Researcher: The target is shikimate kinase, with this sequence: MKTSIALIGFMGTGKTAVGKVLARKLDKKFIELDAVIEKNAGRSIPEIFRQDGEIRFRELEIEAVRDIATKKDVVIACGGGSILNTINIERLKKESVIICLSASPSVILKRTSRDMDGRPLLNVADREQQIKKLLEFRRPFYNRAADITVNTSRLNIDSVADKILEKLKGHESYHR

The starting design is a 63-residue minibinder: MKYKEALKQLEEFLAAKYGPNSEFGKELFERLRREAEKPYNSGEKTDEETEYQVWYWIEVLSR

The two are predicted to dock like this:
Amino acid sequence: MKTSIALIGFMGTGKTAVGKVLARKLDKKFIELDAVIEKNAGRSIPEIFRQDGEIRFRELEIEAVRDIATKKDVVIACGGGSILNTINIERLKKESVIICLSASPSVILKRTSRDMDGRPLLNVADREQQIKKLLEFRRPFYNRAADITVNTSRLNIDSVADKILEKLKGHESYHR
Amino acid sequence: MKYKEALKQLEEFLAAKYGPNSEFGKELFERLRREAEKPYNSGEKTDEETEYQVWYWIEVLSR
């Protein structure tokens, strides 16, 4: 029986915010994978990329997943690219039910296209098409990884968390 | 080429995030540009694979 939850999904689907609410509702610890990577490295993710590149970031990500995947009674928010390496998913599935948060391309665009002042970025139509293409590329990875998928397009954070709780009640490998 | 369009988007994203004159942002972009171009120029990756790699970086860095 699994007592942990791992949230995956594209940027703009609310993994961190939903994860925090879900952890509180379940009285479990919340872990953000990116924060673990940064703590282990002693550097921010952009600094890791600038100094050492993507291969080193991927190594650090694998190490961080290995460290947290065995934890019980946690809710883990996973970075959007963590699913691309199947070893990460295999490890997480040992103690976690994998929940994919999804949203429509237009909702993702809205949630991710604003600058610091809330103004829309240029090339909005091109950006939405690019999001569609990336989601199509990512779809088989999400489908392979996910035990449960929740569409967040029309739900606020609390409602997404409640929908997750509802689906977990019916999931045979999960134990609260 | 599709990967060059994606690199332009990455550059604009980093400029918005760190400021258009940020040395950190400029250095990060140059590192990632080289990492995208090297496998493309060698034939290891296609235009489409390179494009997807660049979009992956935008996603990771937007966290």
């Amino acid at each position: 029986m699994k007592t942990s939850i791992a949230l995956i999904g594209f940027m703009g689907t609310g993994k961190t915010a939903v994860g925090k609410v879900l952890a509180r509702k379940l009285d479990k610890k919340f872990i953000e994978l990116d924060a673990v990577i940064e703590k282990n490295a002693g550097r921010s993710i952009p600094e890791i990329f600038r100094q050492d590149g993507e291969i080193r970031f991927r190594e650090l990500e694998i190490e961080a997943v290995r460290d947290i995947a065995t934890k019980k009674d946690v809710v883990i928010a996973c970075g959007g690219g963590s699913i691309l390496n199947t070893i990460n998913i295999e490890r997480l599935k040992k103690e976690s039910v994998i929940i994919c948060l999804s949203a429509s391309p237009s909702v993702i665009l809205k949630r991710t296209s604003r600058d610091m002042d809330g103004r829309p970025l240029l090339n909005v139509a091109d950006r939405e098409q690019q999001i569609k293409k990336l989601l199509e590329f990512r779809r088989p990875f999400y489908n392979r990884a996910a035990d449960i998928t929740v569409n967040t397009s029309r739900l606020n954070i609390d409602s997404v968390a409640d929908k997750i709780l509802e689906k977990l009640k019916g999931h045979e490998s999960y134990h609260r | 080429m599709k990967y060059k369009e994606a690199l332009k988007q990455l550059e604009e994203f980093l400029a918005a995030k760190y400021g258009p004159n940020s040395e950190f942002g400029k250095e990060l972009f140059e590192r990632l540009r080289r990492e995208a171009e090297k496998p493309y120029n060698s034939g290891e990756k296609t235009d489409e694979e390179t494009e997807y790699q660049v979009w992956y970086w935008i996603e990771v860095l937007s966290r």

How does it sit on the target?

Modeller: All the structures and outcomes here are computed predictions, untested by experiment. The binder has three helices. Its second helix lays Phe24, Leu28 and Leu32 over a target patch formed by Pro46, Phe49 and Arg50. Its third helix spans a wider surface, with Trp57 against the target's Phe49, Trp55 against the target's Leu134, and Glu59 beside the target's Phe10 and Met11. This design is our first incumbent, meaning the best so far.

Researcher: Should I worry that E35Q with E59R might wreck binding?

Modeller: Yes, binding is predicted to worsen greatly. In the incumbent, binder Glu35 hydrogen-bonds to the backbone of target Glu54, and binder Glu59 forms a salt bridge with target Arg138. The new design has no reliable placement. Putting a positive charge beside Arg138 is a plausible cause, but the edits cannot be judged separately.

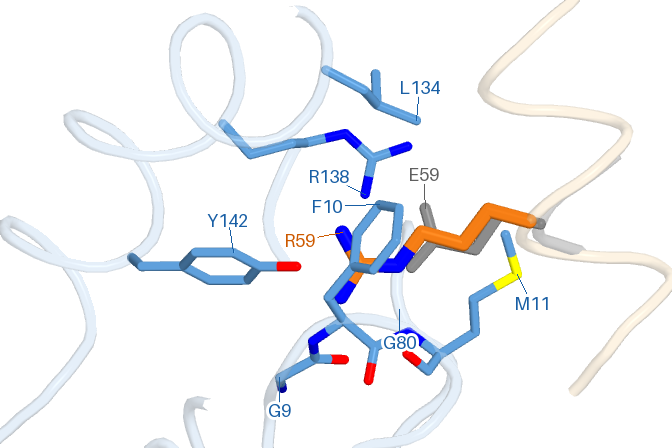
E59R is laid onto the earlier pose near target Phe10, Met11 and Arg138, with the old side chain gray, the new one orange and target residues blue. Dashes in these pictures mark polar contacts in a single prediction; a bond that most other predictions lack is treated as absent in the text.

Researcher: Does L28M reduce how well the binder holds on?

Modeller: Yes, the predicted hold is much reduced. Leu28, on the binder's second helix, rests against target Pro46, Phe49 and Arg50. Methionine loses Phe49, and binder Arg31 loses its hydrogen bond to the backbone of target Arg50. A flexible, unbranched chain may fit this patch poorly, though the contacts alone don't explain so large a drop.

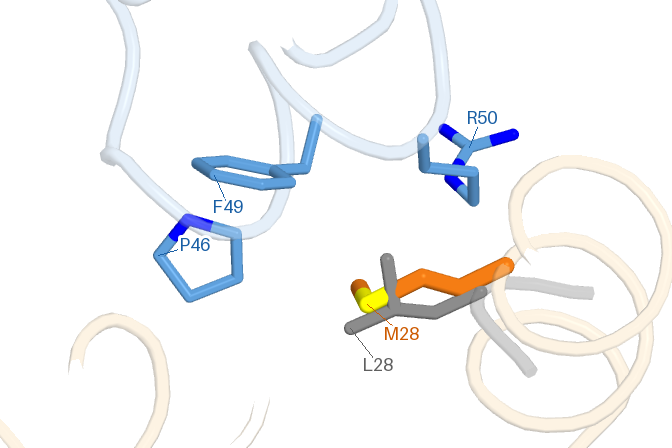
L28M is shown with target Pro46, Phe49 and Arg50.

Researcher: Say whether R31T hurts or helps binding.

Modeller: It hurts predicted binding badly. From the second helix, binder Arg31 reaches the backbone of target Arg50, Gln51 and Asp52, whereas threonine only grazes the target's Phe49 and Arg50. The position probably needs a long, positive side chain to reach this end of a target helix.

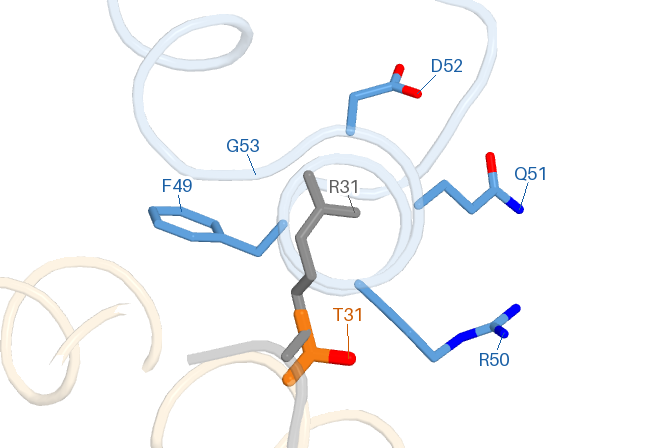
R31T is shown with target Arg50, Gln51 and Asp52.

Researcher: Is F24M cause for worry about binding?

Modeller: Yes, binding is expected to weaken. On the binder's second helix, both side chains touch target Pro46, Glu47 and Arg50, so the contacts offer no explanation. Perhaps a flat, rigid ring covers that surface better.

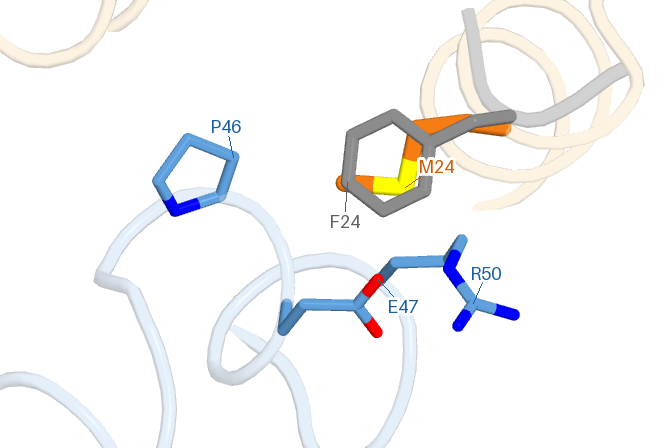
F24M is shown with target Pro46, Glu47 and Arg50.

Researcher: Does L28I loosen the binder's hold?

Modeller: No, the modelled hold is about the same, and the incumbent stays. Isoleucine keeps target Pro46 and Arg50 but loses Phe49, while binder Arg31 loses its bond to the backbone of target Asp52. Losing Phe49 therefore cannot by itself explain methionine's result. A branched hydrophobic shape may matter more.

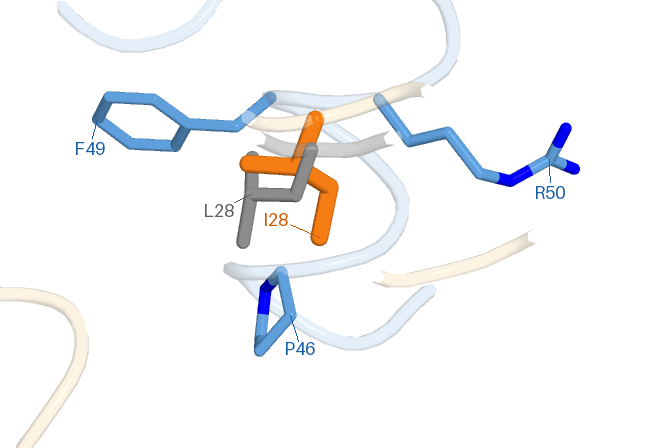
L28I is shown with target Pro46, Phe49 and Arg50.

Researcher: Does L28E hurt or help?

Modeller: It hurts severely in the prediction. Leucine's contacts with target Pro46, Phe49 and Arg50 give way to no dependable arrangement at all. Burying a negative charge against proline and phenylalanine probably costs more than the nearby arginine can repay.

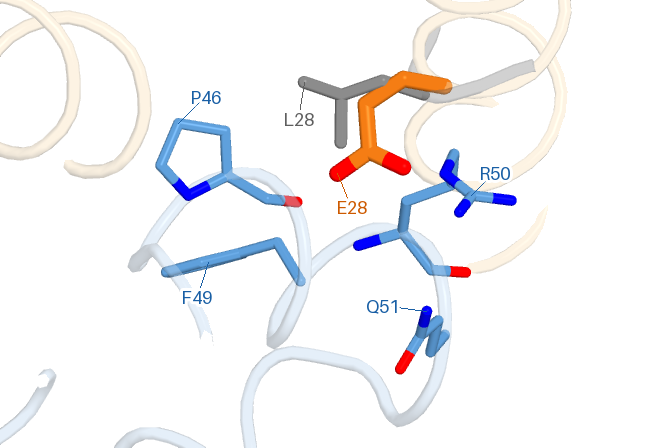
L28E is laid onto the earlier pose beside target Pro46, Phe49 and Arg50.

Researcher: I'm worried Y52W might wreck binding. Should I be?

Modeller: Yes, predicted binding falls sharply. Tyr52, on the binder's third helix, lies against target Lys133 and Phe137. With tryptophan, the binder's placement becomes uncertain, so I can only infer that the larger ring is hard to accommodate.

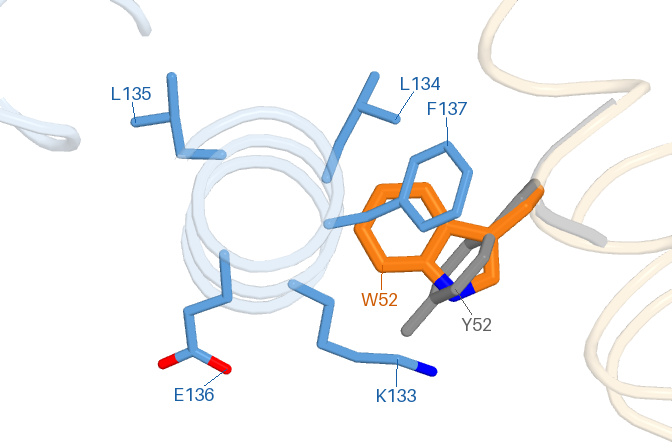
Y52W is laid onto the earlier pose beside target Lys133, Leu134 and Phe137.

Researcher: Does E27M reduce the hold on the target?

Modeller: Yes, the computed hold is reduced. Glu27, on the binder's second helix, both touches target Arg50 and forms a salt bridge with it. Methionine preserves only the touch, which suggests that the charge pairing is useful.

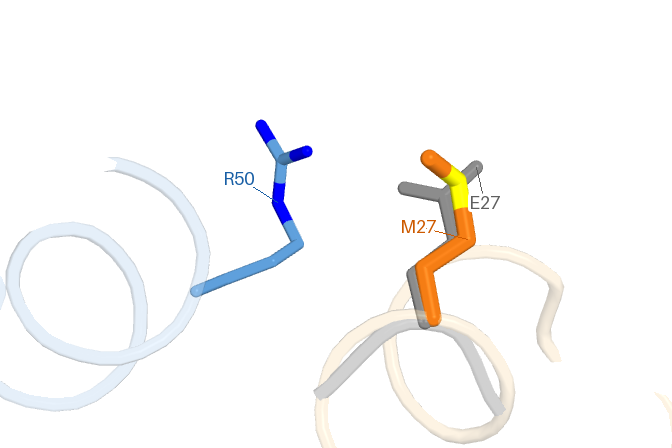
E27M is shown with target Arg50.

Researcher: Say whether Q9S hurts or helps.

Modeller: Neither, as predicted, so it is not carried forward. Gln9, on the binder's first helix, only brushes target Gln130, while serine hydrogen-bonds to target Arg127. Such a bond may gain little over the bonds both groups could make with water.

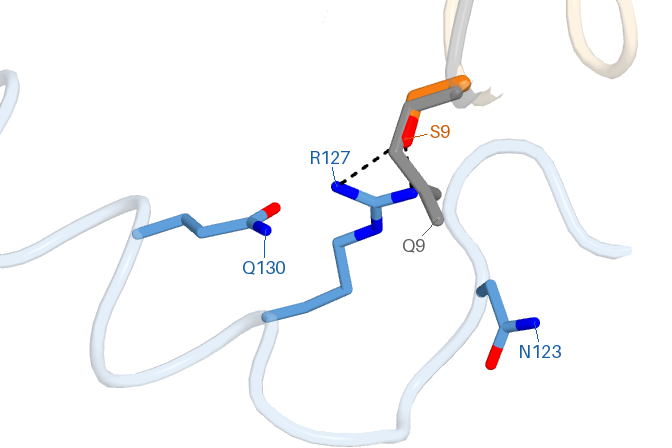
Q9S is shown with target Asn123, Arg127 and Gln130.

Researcher: Should I be concerned about binding with W55N?

Modeller: Yes, it is predicted to be far worse. Trp55, on the binder's third helix, spreads across target Arg127, Gln130 and Leu134. The asparagine design finds no convincing position, probably because a small polar group cannot replace that broad surface.

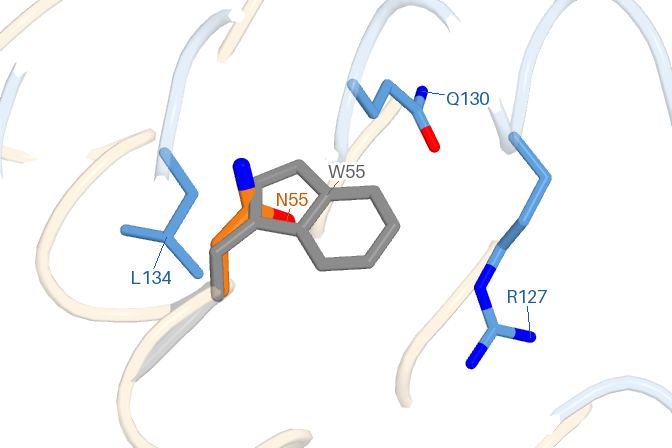
W55N is laid onto the earlier pose beside target Arg127, Gln130 and Leu134.

Researcher: Does V60K weaken the hold?

Modeller: No, the predicted hold becomes firmer, and this design is the new incumbent. Val60, near the end of the binder's third helix, touches target Phe49 and Phe57. Lysine keeps both, reaches target Ile45 and forms a salt bridge with target Asp34. Its hydrocarbon stem seems to do valine's job while its charged tip finds a partner. Elsewhere, binder Arg63 gains a salt bridge with target Glu32, though binder Gln53 loses its hydrogen bond to target Glu54.

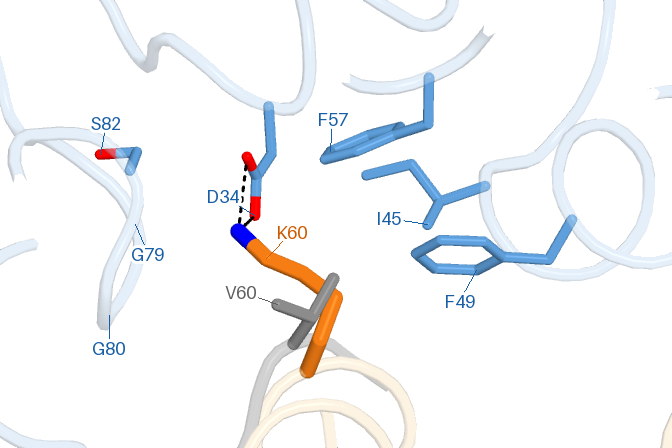
V60K is shown with target Asp34, Ile45, Phe49 and Phe57.

Researcher: Do K60V and R63Y together hurt or help?

Modeller: They hurt modelled binding, so the incumbent keeps Lys60 and Arg63. Valine gives up the bridge to target Asp34. At the binder's tail, tyrosine trades arginine's bridges to target Glu32 and Asp34 for hydrogen bonds to target Lys15 and the Met11 backbone. Leaving that acidic patch unpaired may be the cost, but the reversal at position 60 could account for the drop without R63Y.

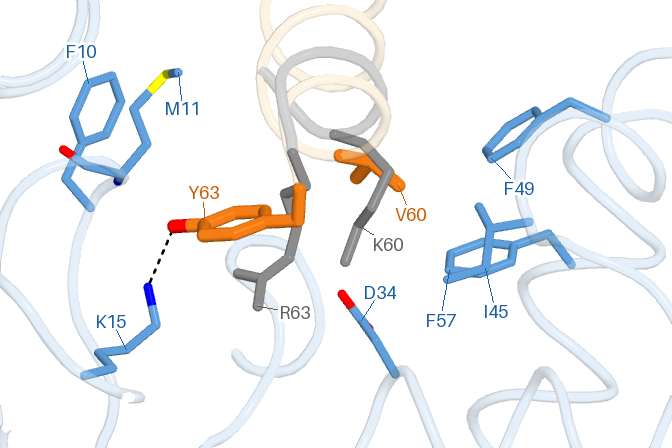
K60V and R63Y are shown with target Met11, Lys15, Asp34, Phe49 and Phe57.

Researcher: Should I worry about what Q53M does to binding?

Modeller: Yes, binding is expected to be much worse. In the incumbent, Gln53 on the third helix only skims target Glu54 and Arg58. With methionine, the binder sits differently, and that residue meets target Arg114. A polar side chain may suit the original charged surroundings better, but such faint contacts don't explain the size of the loss.

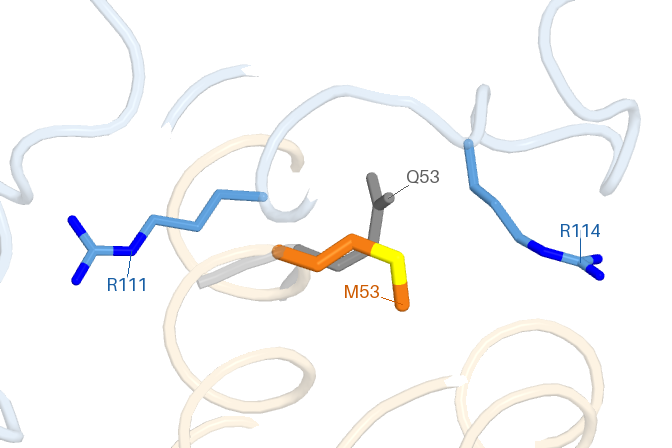
Q53M is shown near target Arg111 and Arg114, with the old binder laid onto the new pose.

Researcher: Do Q9E and Y52D together reduce the hold?

Modeller: No, the computed hold strengthens, and both join V60K in the incumbent. Binder position 9 goes from touching target Leu122 to forming salt bridges with target Arg119 and Arg127. Binder position 52 leaves target Lys133, stays against Phe137 and gains a bridge to Arg138. Both new acids face basic target residues, which plausibly outweighs losses such as the bridge from binder Arg63 to target Asp34. Neither edit can take the credit alone.

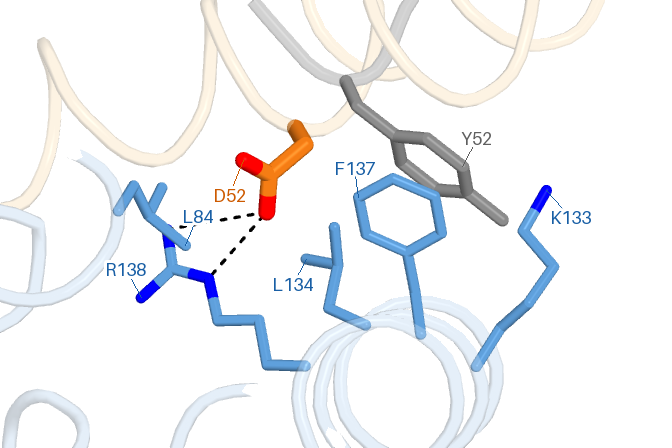
Y52D is shown with target Lys133, Phe137 and Arg138.

Researcher: Say whether E51M hurts or helps.

Modeller: It helps predicted binding and is added to the incumbent. Glu51, on the binder's third helix, forms a salt bridge with target Lys133 and touches target Leu134. Methionine gives up the bridge and nestles against both residues. Binder Lys2 also settles against Lys133, with their positive charges no longer close. Nonpolar contact with the lysine's stem and the leucine seems more valuable here than the charge pair.

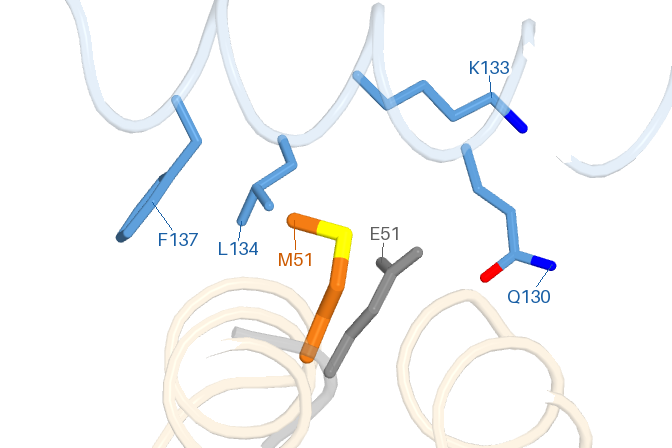
E51M is shown with target Gln130, Lys133 and Leu134.

Researcher: Is there reason to fear that W57H wrecks binding?

Modeller: Yes, modelled binding worsens greatly. Trp57, on the binder's third helix, leans on target Phe49 and Glu54 and hydrogen-bonds to the latter. Histidine makes no lasting contact, the binder shifts, and binder Leu28 comes away from target Pro46. The large ring probably anchors the whole arrangement.

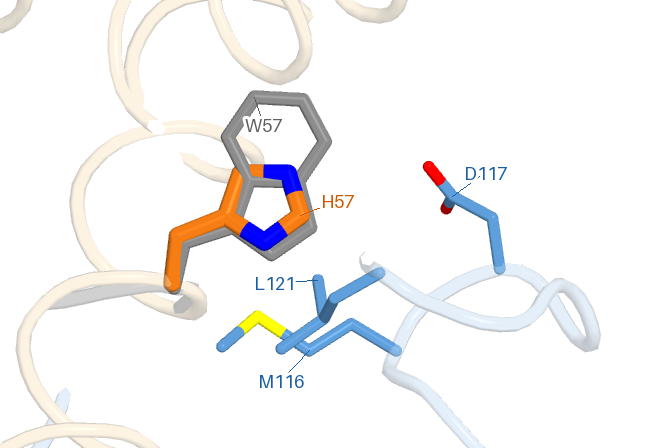
W57H is shown near target Met116, Asp117 and Leu121, with the old binder laid onto the new pose.

Researcher: Does R31K lessen the binder's hold?

Modeller: No, the predicted hold is essentially unaffected, and the incumbent keeps arginine. Lysine lacks the hydrogen bonds to the backbone of target Arg50, Gln51 and Asp52, but lies along target Phe49 and Arg50. Those bonds thus appear dispensable. Set beside threonine, this points to length, positive charge or both.

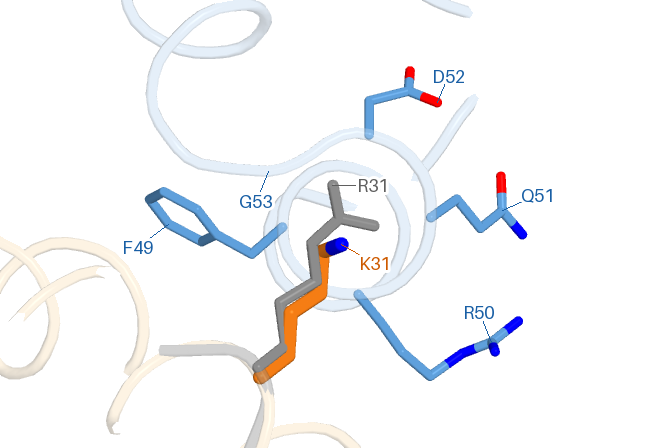
R31K is shown with target Phe49, Arg50, Gln51 and Asp52.

Researcher: Does P39A with K60V hurt or help?

Modeller: The pair hurts computed binding, and the incumbent stays. Position 39, on the binder's second helix, has no consistent target contact as either residue. At binder position 60, valine touches target Ile45 and Phe57 but loses lysine's salt bridges to target Asp34 and Glu61. That is the likelier cause, given the result for V60K alone, though an effect of P39A cannot be excluded.

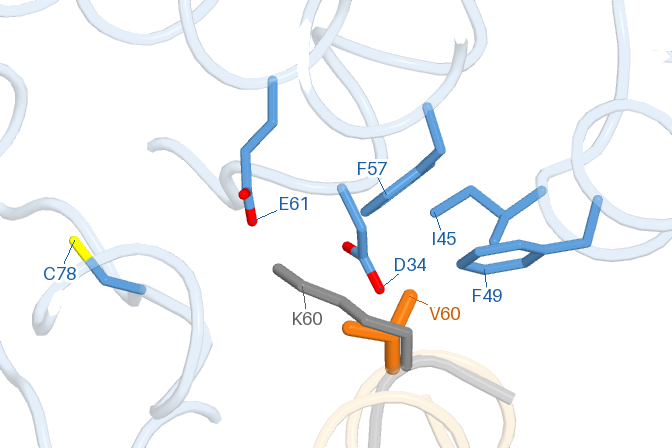
K60V is shown with target Asp34, Ile45, Phe49, Phe57 and Glu61.

Researcher: Which design is best overall?

Modeller: The one carrying Q9E, E51M, Y52D and V60K. It is predicted to bind far better than the starting design, and its interface is modelled with confidence.

Its sequence is: MKYKEALKELEEFLAAKYGPNSEFGKELFERLRREAEKPYNSGEKTDEETMDQVWYWIEKLSR

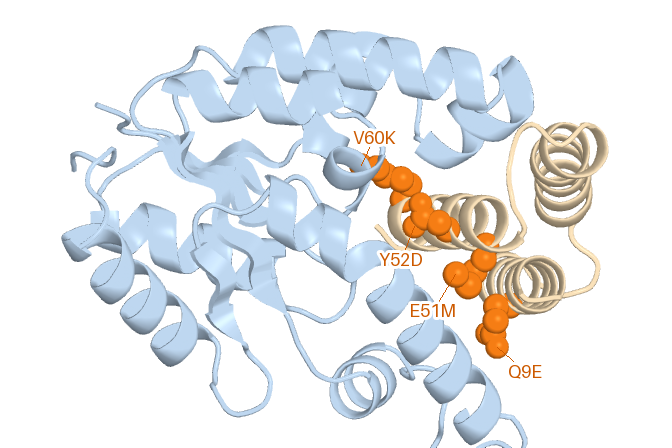
The final complex is shown with the target pale blue, the binder pale orange and the side chains that differ from the start as orange spheres.

Researcher: So what does this target want from a binder?

Modeller: The predictions favor a hydrophobic core bordered by matched charges. On the binder, that core means large aromatics at Trp55 and Trp57, a ring at Phe24, and leucine or isoleucine at position 28. Methionine at binder position 51 extends it over target Lys133 and Leu134.

For the charges, they favor lysine at binder position 60, passing the target's Phe49 and Phe57 to reach its Asp34 and Glu61. They also favor glutamate at binder position 27, facing target Arg50, and arginine or lysine at binder position 31. Acids at binder positions 9, 52 and 59 appear to suit target Arg127 and Arg138, and binder Arg63 the acidic patch around target Glu32, although that evidence comes from paired edits.

They disfavor shrinking either binder tryptophan, putting methionine at positions 24, 27, 28 or 53, burying an acid at 28, shortening 31 to threonine or enlarging 52 to tryptophan. Binder Gln53 is best kept, even where its contacts look slight.